# Refining a helical minibinder against ribosomal protein L7Ae

The target is the 50S ribosomal protein L7Ae from Candidatus Woesearchaeota: MVGKEISKEMVDKVLEAIEIAKTTGKIKKGTNETTKAVERGTAKLVAVAKDASPPEIVMHIPLLSEEKGILCVEIPSKEALGASAGIDVPTASVAIVQEGEAKKLIKEIVEKNKPAKKEEAQKEEAQKEEKKTE

The starting design is a minibinder of 90 residues: SEEERRRVRRLRREIAIWRRYVEYWKENGRSEEFKYYLYLALRVLYRRARKLSKRYSREFVRELKELFRELGLEEEYEELKEEVEAAERQ

The two are predicted to dock like this:
């Protein structure tokens, strides 16, 4: 299992969010860039392909994402994930680092699929400001 | 406590999984990229082990130290250990 299992409807929303963030925000494509985005805490949403081959290239991403409170979702097809990121080759992972116009869509995805640690962080954000600007 | 026993069971399972990935790496070319990903994962597990009470933590730390050694990451282990110990003193 390389990420949180989500409904088919949510898979489509994640792929749409990636497409929108690619054009109006910023995404990272591929395992090295996704890993860096998670490690630095800049990723807002991470998608990992269930059919990544070999699986060892992505098996660390869910663990790291959990530690950072970042939602990591499982996408069934690396081809679909690559297409959403604007490339014609399969991609094992993608990170959204700037939501752009996908902000509301990403918020919906995260809220409906949040892990325990993300739920805790999101509650703190709603009460204070977790971020905003420093 | 019951919560700590749950964390112990989860960490034991996770370490077993990551031990198998280290073995796979040793048998399949020892790529630097895969080693780096193993290193990132083992750091997370080490931090989790250090949050347990000493009676559980000692066993897991010993196992994790060996995994770092099998990857040739003894220096990185000592740096991580120093970092965590410093944070615990605060």
């Amino acid at each position: 299992m390389v990420g949180k299992e989500i409904s088919k409807e949510m898979v489509d929303k994640v792929l749409e969010a990636i497409e929108i963030a690619k054009t109006t925000g910023k995404i990272k494509k591929g395992t090295n860039e996704t890993t860096k985005a998670v490690e630095r805490g800049t990723a807002k949403l991470v998608a990992v392909a269930k059919d990544a081959s070999p699986p060892e290239i992505v098996m660390h991403i869910p663990l790291l994402s959990e530690e950072k409170g970042i939602l990591c979702v499982e996408i069934p097809s690396k081809e679909a994930l690559g297409a959403s990121a604007g490339i014609d080759v399969p991609t094992a992972s993608v990170a959204i680092v700037q939501e752009g116009e996908a902000k509301k869509l990403i918020k919906e995805i995260v809220e409906k699929n949040k892990p325990a640690k993300k739920e805790e962080a999101q509650k703190e954000e709603a009460q204070k400001e977790e971020k905003k600007t420093e | 406590s019951e919560e700590e026993r749950r964390r112990v069971r989860r960490l034991r399972r996770e370490i077993a999984i990551w031990r198998r990935y280290v073995e796979y790496w040793k048998e399949n070319g020892r790529s630097e990229e895969f080693k780096y990903y193993l290193y990132l994962a083992l750091r997370v597990l080490y931090r989790r082990a250090r949050k347990l009470s000493k009676r559980y933590s000692r066993e897991f730390v010993r196992e994790l130290k060996e995994l770092f050694r099998e990857l040739g990451l003894e220096e990185e282990y000592e740096e991580l250990k120093e970092e965590v110990e410093a944070a615990e003193r605060q």

The site on the target is largely helical. Ile57, Met59, Leu63 and Leu64 provide nonpolar surface around His60, with Thr31, Asn32 and Thr35 alongside. Glu39, Glu56, Glu66 and Glu67 add negative charge.

The binder meets this surface with two helices. Helix 1 contributes Arg10, Trp18, Tyr21 and Tyr24, while helix 2 contributes Phe34, Tyr37, Leu40, Val44, Leu45 and Arg48.

All structures and effects on binding described here are computed, not measured. Each step alters the best design so far, called the reference, and its changes carry forward only if the variant improves on it.

## The surface around target His60

The first step changes binder tyrosine 37 to methionine, which is predicted to weaken the association greatly relative to the reference. The tyrosine rests against target Thr31, Thr35, Ile57 and His60 and forms a hydrogen bond with Asn32. Methionine keeps only Ile57 and His60. The broad ring and its hydroxyl probably tie together two parts of the site that a flexible nonpolar chain cannot span.

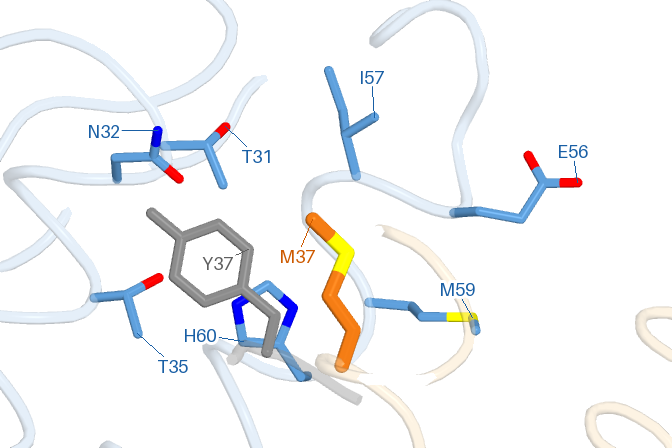
Binder tyrosine 37 (old side chain, gray) to methionine (new side chain, orange), with target residues in blue, including Thr31, Asn32, Thr35, Ile57 and His60. In every panel, a dashed line is a polar contact in that particular model; some don't hold up in repeat predictions, and the text doesn't count them.

With binder leucine 40 changed to phenylalanine, the modelled interaction loses much of its strength against the reference. Leucine lies against target Leu64, and the ring adds Thr35 and Glu39. Elsewhere, binder Val44 reaches target Leu64, and binder Lys51 forms a salt bridge with target Glu67. These gains do not explain the loss, and they show that a busier interface need not be a better one.

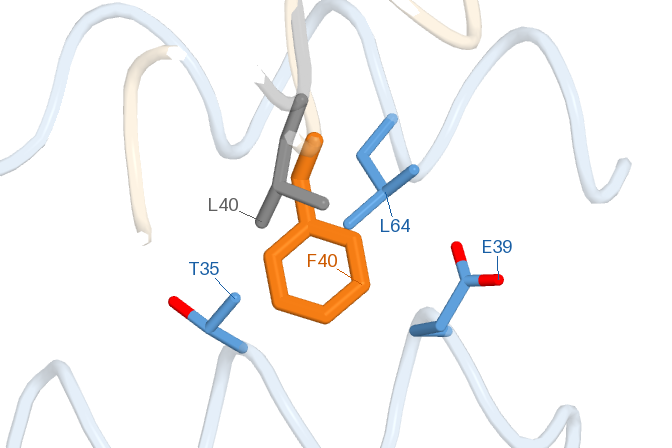
Leucine 40 to phenylalanine, beside target Thr35, Glu39 and Leu64.

The sequence with tryptophan 18 changed to serine, on helix 1, is expected to bind more loosely. The large indole ring covers target Met59, His60 and Leu63, whereas serine only grazes Met59, and the binder shifts position. Losing that nonpolar cover is the likely cost.

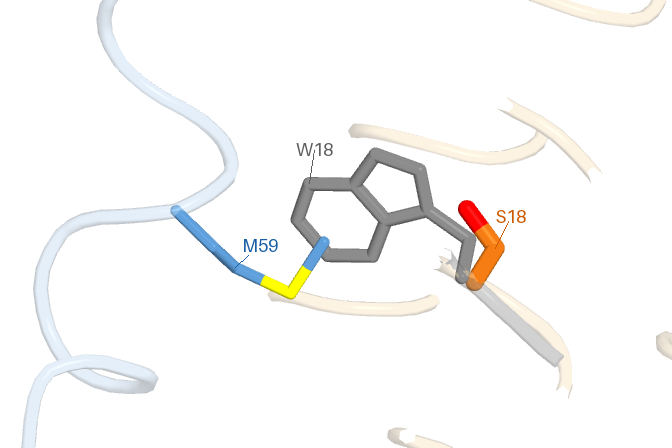
Tryptophan 18 to serine near target Met59, with the old binder overlaid on the new pose.

The next step changes binder tyrosine 37 to valine, and the predicted effect on binding is strongly unfavorable. Like methionine, valine holds on to target Ile57 and His60 but gives up Thr31, Asn32 and Thr35. The binder also moves. Hydrophobic character alone seems insufficient here without the reach of tyrosine.

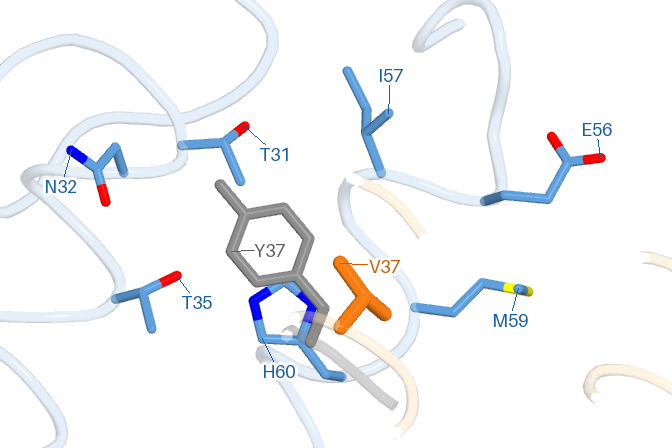
Tyrosine 37 to valine, among target residues including Thr31, Asn32, Thr35, Ile57 and His60.

## Helix 1 and its neighbors at the interface

When binder isoleucine 17 changes to glutamine, affinity is estimated to be higher than that of the reference. Neither side chain touches the target consistently in this comparison, so the contacts offer no explanation. A polar amide may suit an exposed helical position better than a branched hydrocarbon does. The Gln17 variant becomes the reference.

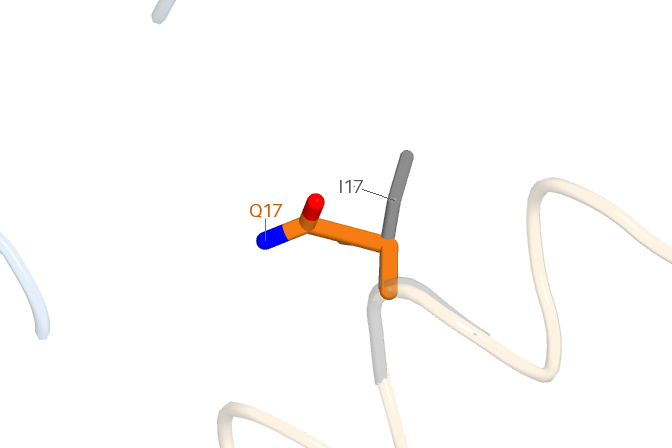
Isoleucine 17 to glutamine, with the old binder overlaid on the new pose and no target residue near enough to draw.

Relative to this reference, changing binder tryptophan 18 to tyrosine weakens the computed association. Tyrosine still lies against target Met59 and Leu63 and adds a hydrogen bond to the Met59 backbone. However, it leaves target His60, and binder Tyr24 loses its hydrogen bond to target Glu56. The new bond apparently cannot make up for what the wider indole provides.

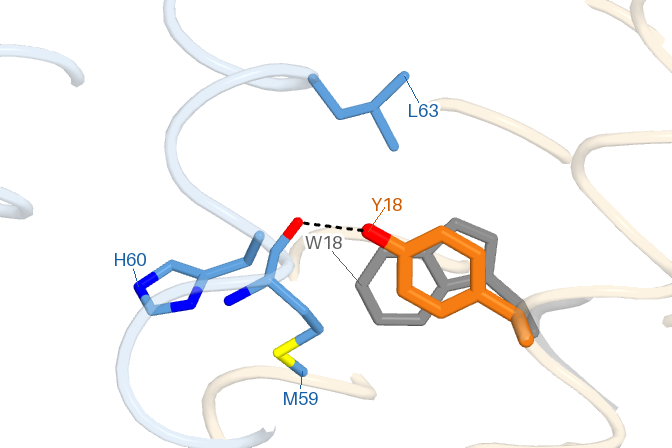
Tryptophan 18 to tyrosine, with target Met59, His60 and Leu63.

One step combines three binder changes: glutamate 2 to aspartate, tyrosine 24 to arginine and leucine 40 to isoleucine. The predicted interaction keeps about the strength of the reference. Position 2 has no lasting contact in either form. Arg24 stays against target Glu56, replacing a hydrogen bond with a salt bridge, and Ile40 meets target Leu64 as leucine does. Similar contacts fit a similar result, although opposing effects could cancel. None of these changes is kept.

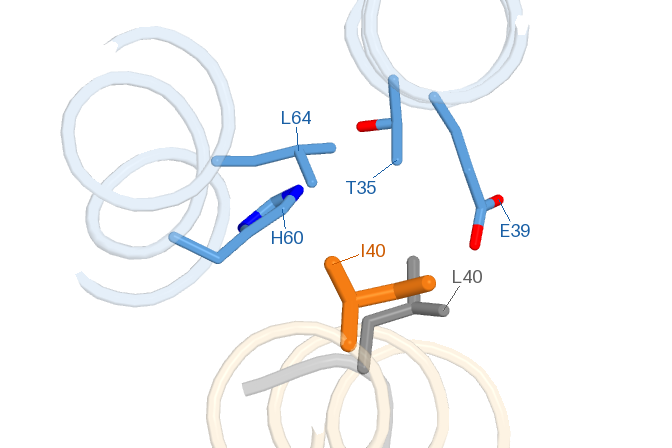
Leucine 40 to isoleucine, with target Thr35, Glu39, His60 and Leu64.

A binder carrying arginine 10 to lysine, tryptophan 18 to phenylalanine and glutamate 79 to isoleucine is predicted to hold the target more loosely. Lys10 preserves the salt bridge to target Glu66, and position 79, on helix 4, makes no steady contact. Phe18 loses target Met59, His60 and Leu63 and merely brushes Met1. Binder Tyr24, Leu40 and Ala41 pick up target Pro54, Glu39 and Met59, respectively, while Tyr24 loses its hydrogen bond to target Glu56. The earlier steps make the missing tryptophan a plausible cause, but this variant does not isolate it.

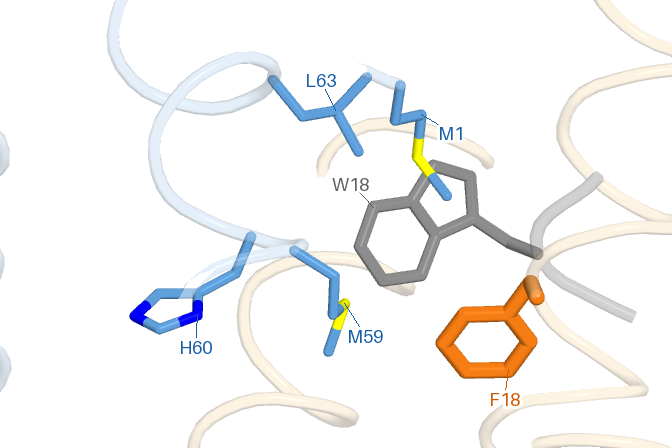
Tryptophan 18 to phenylalanine, with target Met1, Met59, His60 and Leu63.

## Along the face of helix 2

For binder tyrosine 37 to glutamine, the computed effect is strongly unfavorable. In the current reference, the tyrosine sits against target Thr31, Thr35 and His60, and glutamine retains only His60. A polar tip on a flexible chain appears to be no substitute for a ring that reaches the threonines.

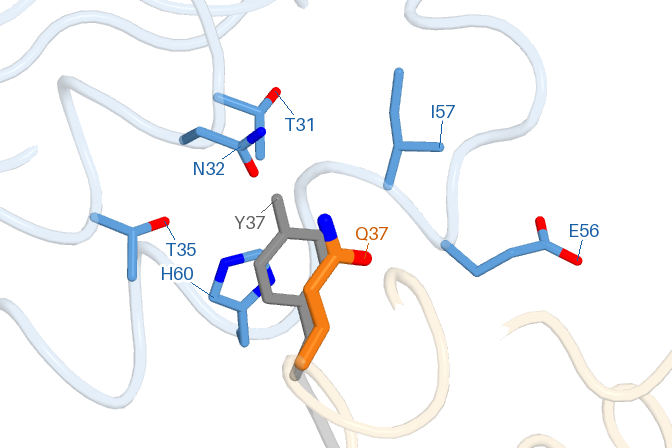
Tyrosine 37 to glutamine, with target Thr31, Asn32, Thr35, Glu56, Ile57 and His60.

With binder arginine 10 changed to glutamate, leucine 38 to phenylalanine and leucine 40 to glycine, estimated affinity falls far below that of the reference. The binder cannot be placed reliably, so its new contacts are unknown. Beforehand, Arg10 pairs with target Glu66, Leu40 meets target Leu64, and Leu38 has no regular target partner. Glutamate could repel Glu66, and glycine both removes a side chain and tends to destabilize helices, but the contributions cannot be separated.

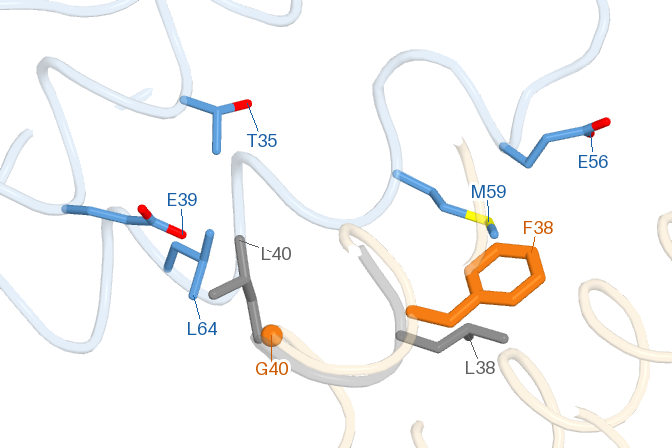
Leucine 40 to glycine and leucine 38 to phenylalanine, with target Thr35, Glu39, Glu56, Met59 and Leu64.

Changing binder tyrosine 37 to serine weakens the modelled association relative to the reference. The binder resettles, and serine forms hydrogen bonds with the backbone of target Glu56 and His60 and with the His60 side chain, but misses the threonines. Binder Leu40, Val44 and Lys51 gain contacts, while Trp18 loses target His60 and Tyr24 loses target Glu56. The new bonds may compensate in part, since the setback is smaller than for the other replacements of Tyr37.

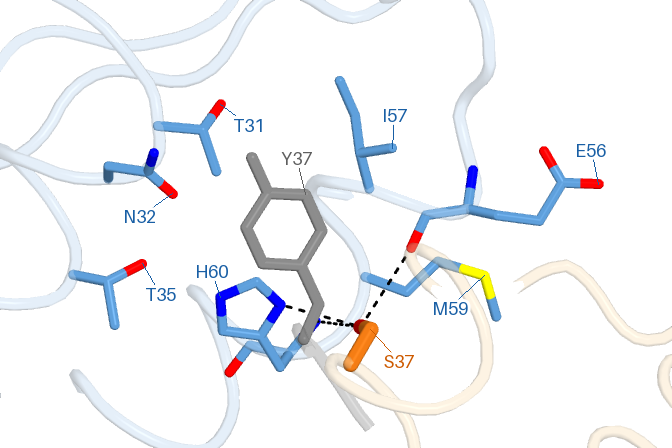
Tyrosine 37 to serine, among target residues including Thr31, Thr35, Glu56 and His60.

The variant with binder phenylalanine 34 changed to aspartate loses predicted strength against the reference. The ring lies against target Glu56 and Met59, whereas aspartate finds no stable partner. Binder Tyr36 and Leu40 gain contact with target Glu39, but Tyr24 loses its hydrogen bond to target Glu56. Lost packing and a negative charge near that glutamate may both contribute.

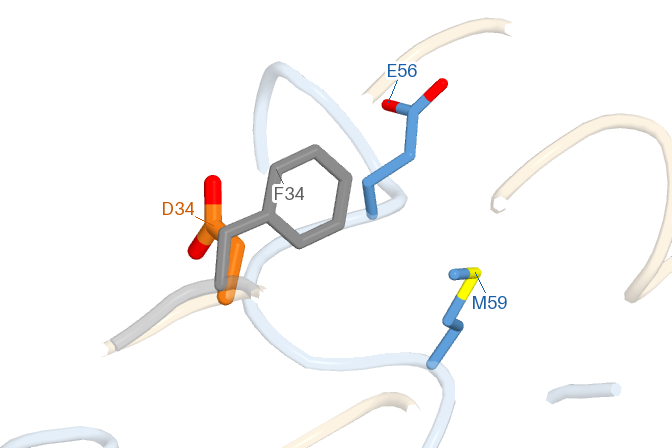
Phenylalanine 34 to aspartate, with target Glu56 and Met59.

The sequence with binder valine 44 changed to leucine is expected to bind far more loosely. Both side chains touch target Leu63 and Glu67, and binder Leu40 even gains target Glu39, so the contacts leave the drop unexplained. One possibility is that the helix sits too close to the target here to accommodate a longer side chain comfortably.

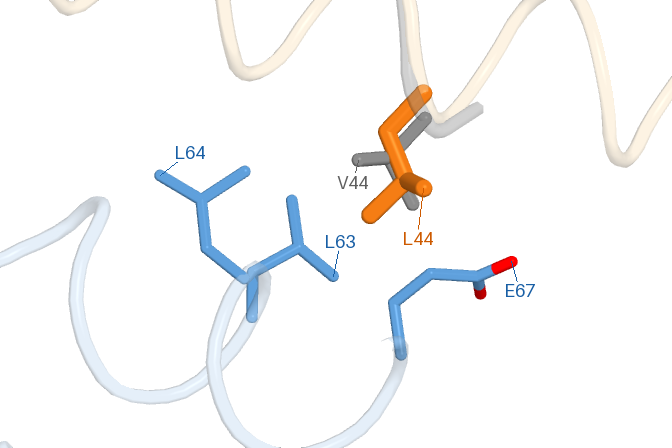
Valine 44 to leucine, with target Leu63, Leu64 and Glu67.

## Target Met59 and the surrounding glutamates

Back on helix 1, tyrosine 21 changes to leucine, and the predicted effect is favorable. Tyrosine touches target Met59, while leucine meets both Met59 and Glu56. Binder Tyr36 gains a hydrogen bond to target Glu39, and binder Leu40 settles against the same glutamate, although Tyr24 gives up its hydrogen bond to target Glu56. The Glu39 contacts also appear in poorer variants, so the benefit may come from an easier fit of the smaller side chain. Leu21 joins Gln17 in the reference.

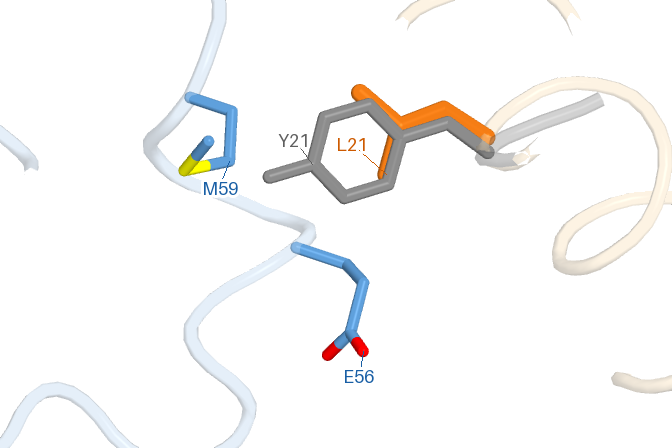
Tyrosine 21 to leucine, with target Glu56 and Met59.

With binder arginine 10 changed to lysine, glutamine 17 to leucine and tyrosine 24 to glutamine, estimated affinity is close to that of the reference. Lysine maintains the salt bridge to target Glu66. Gln17 now rests on target Met59 in the reference, and leucine does likewise. Gln24 only skims target Glu56, where tyrosine lies against it. The combination seems tolerated, but it is not carried forward.

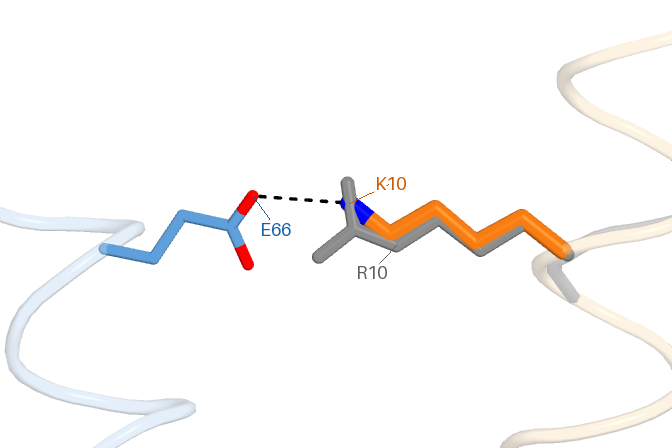
Arginine 10 to lysine near target Glu66, with the old binder overlaid on the new pose.

Changing arginine 6 to glutamine, early in helix 1, leaves the computed association essentially unaltered. Neither residue engages the target steadily, which suggests that this positive charge contributes little. The reference keeps Arg6.

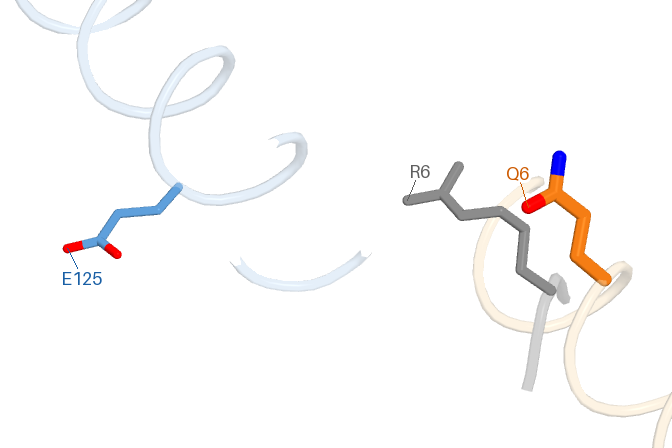
Arginine 6 to glutamine, with target Glu125.

The next step changes binder leucine 21 to alanine, phenylalanine 34 to leucine and alanine 86 to glutamate, and the modelled interaction gains strength over the reference. Ala21 keeps target Met59 but releases Glu56, which binder Leu34 touches as phenylalanine does. Position 86, on helix 4, has no persistent contact either way. Binder Tyr24 gains target Pro54, and binder Tyr37 gains a hydrogen bond to the backbone of target Asn32. Less bulk at 21 and 34 may let these tyrosines seat better, though no single change can take the credit. All three enter the reference.

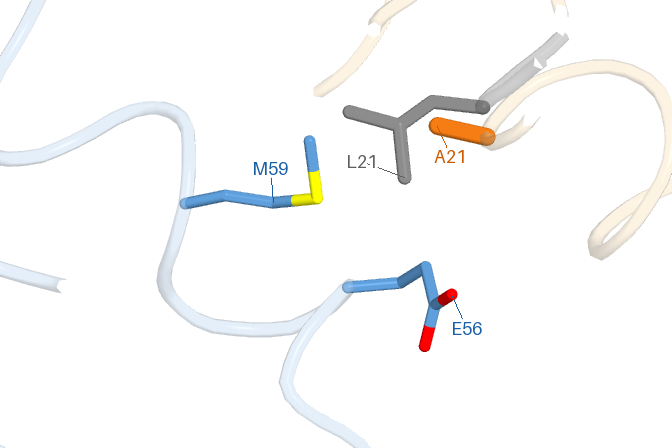
Leucine 21 to alanine, with target Glu56 and Met59.

A binder carrying glutamine 17 to isoleucine, leucine 34 to phenylalanine and tyrosine 36 to asparagine is predicted to bind much more loosely. In the reference, Gln17 touches target Met59, Leu34 touches target Glu56, and Tyr36 forms a hydrogen bond with target Glu39. The variant yields no trustworthy arrangement to compare. Asparagine may be too short to reach Glu39, but the two returns to starting residues could matter as well.

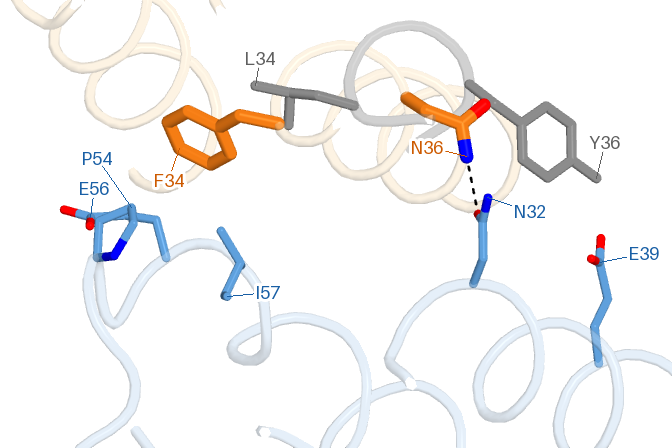
Leucine 34 to phenylalanine and tyrosine 36 to asparagine, with target Asn32, Glu39, Pro54, Glu56 and Ile57.

## The interface as a whole

The best design overall is: SEEERRRVRRLRREIAQWRRAVEYWKENGRSEELKYYLYLALRVLYRRARKLSKRYSREFVRELKELFRELGLEEEYEELKEEVEEAERQ

It differs from the start by isoleucine 17 to glutamine, tyrosine 21 to alanine, phenylalanine 34 to leucine and alanine 86 to glutamate. Its predicted binding is far better than that of the starting design, and its interface is modelled with confidence.

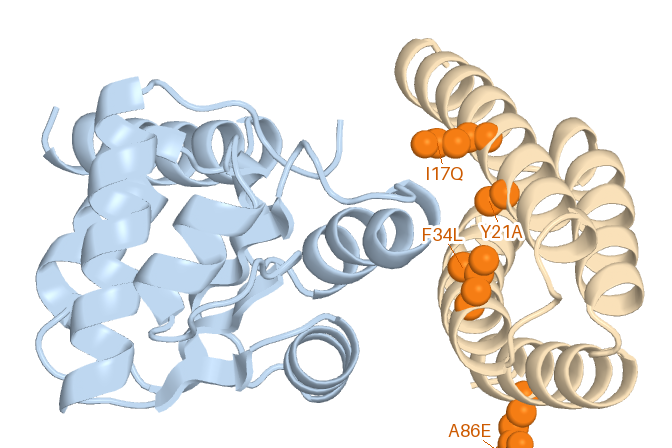
The final complex, with the target in pale blue, the binder in pale orange and the side chains that differ from the start as orange spheres.

The predictions favor a binder with two large aromatic anchors. Trp18 covers target Met59, His60 and Leu63, while Tyr37 spans from target Thr31, Asn32 and Thr35 to Ile57 and His60. Every variant that replaces either one fares worse, even with another aromatic ring at position 18.

Around these anchors, they favor modest nonpolar side chains: Ala21 against target Met59, Leu34 against target Glu56, Leu40 against target Leu64, and Val44 against target Leu63 and Glu67. Glutamine is preferred to isoleucine at binder position 17.

Facing the target's glutamates, the favored design offers positive charges and tyrosines. Binder Arg10 pairs with target Glu66, a bridge that lysine can also make. Binder Tyr36 bonds to target Glu39, and the more tolerant position 24 lies by target Pro54 and Glu56. Binder Arg48 pairs with target Glu66 and Glu67, and binder Leu45 touches target Leu63, though no step tests either.

The predictions argue against shrinking either anchor, enlarging binder positions 40 or 44, and placing aspartate at 34. Glutamate at 10, asparagine at 36, phenylalanine at 38 and glycine at 40 also call for caution, although each is seen only alongside other changes.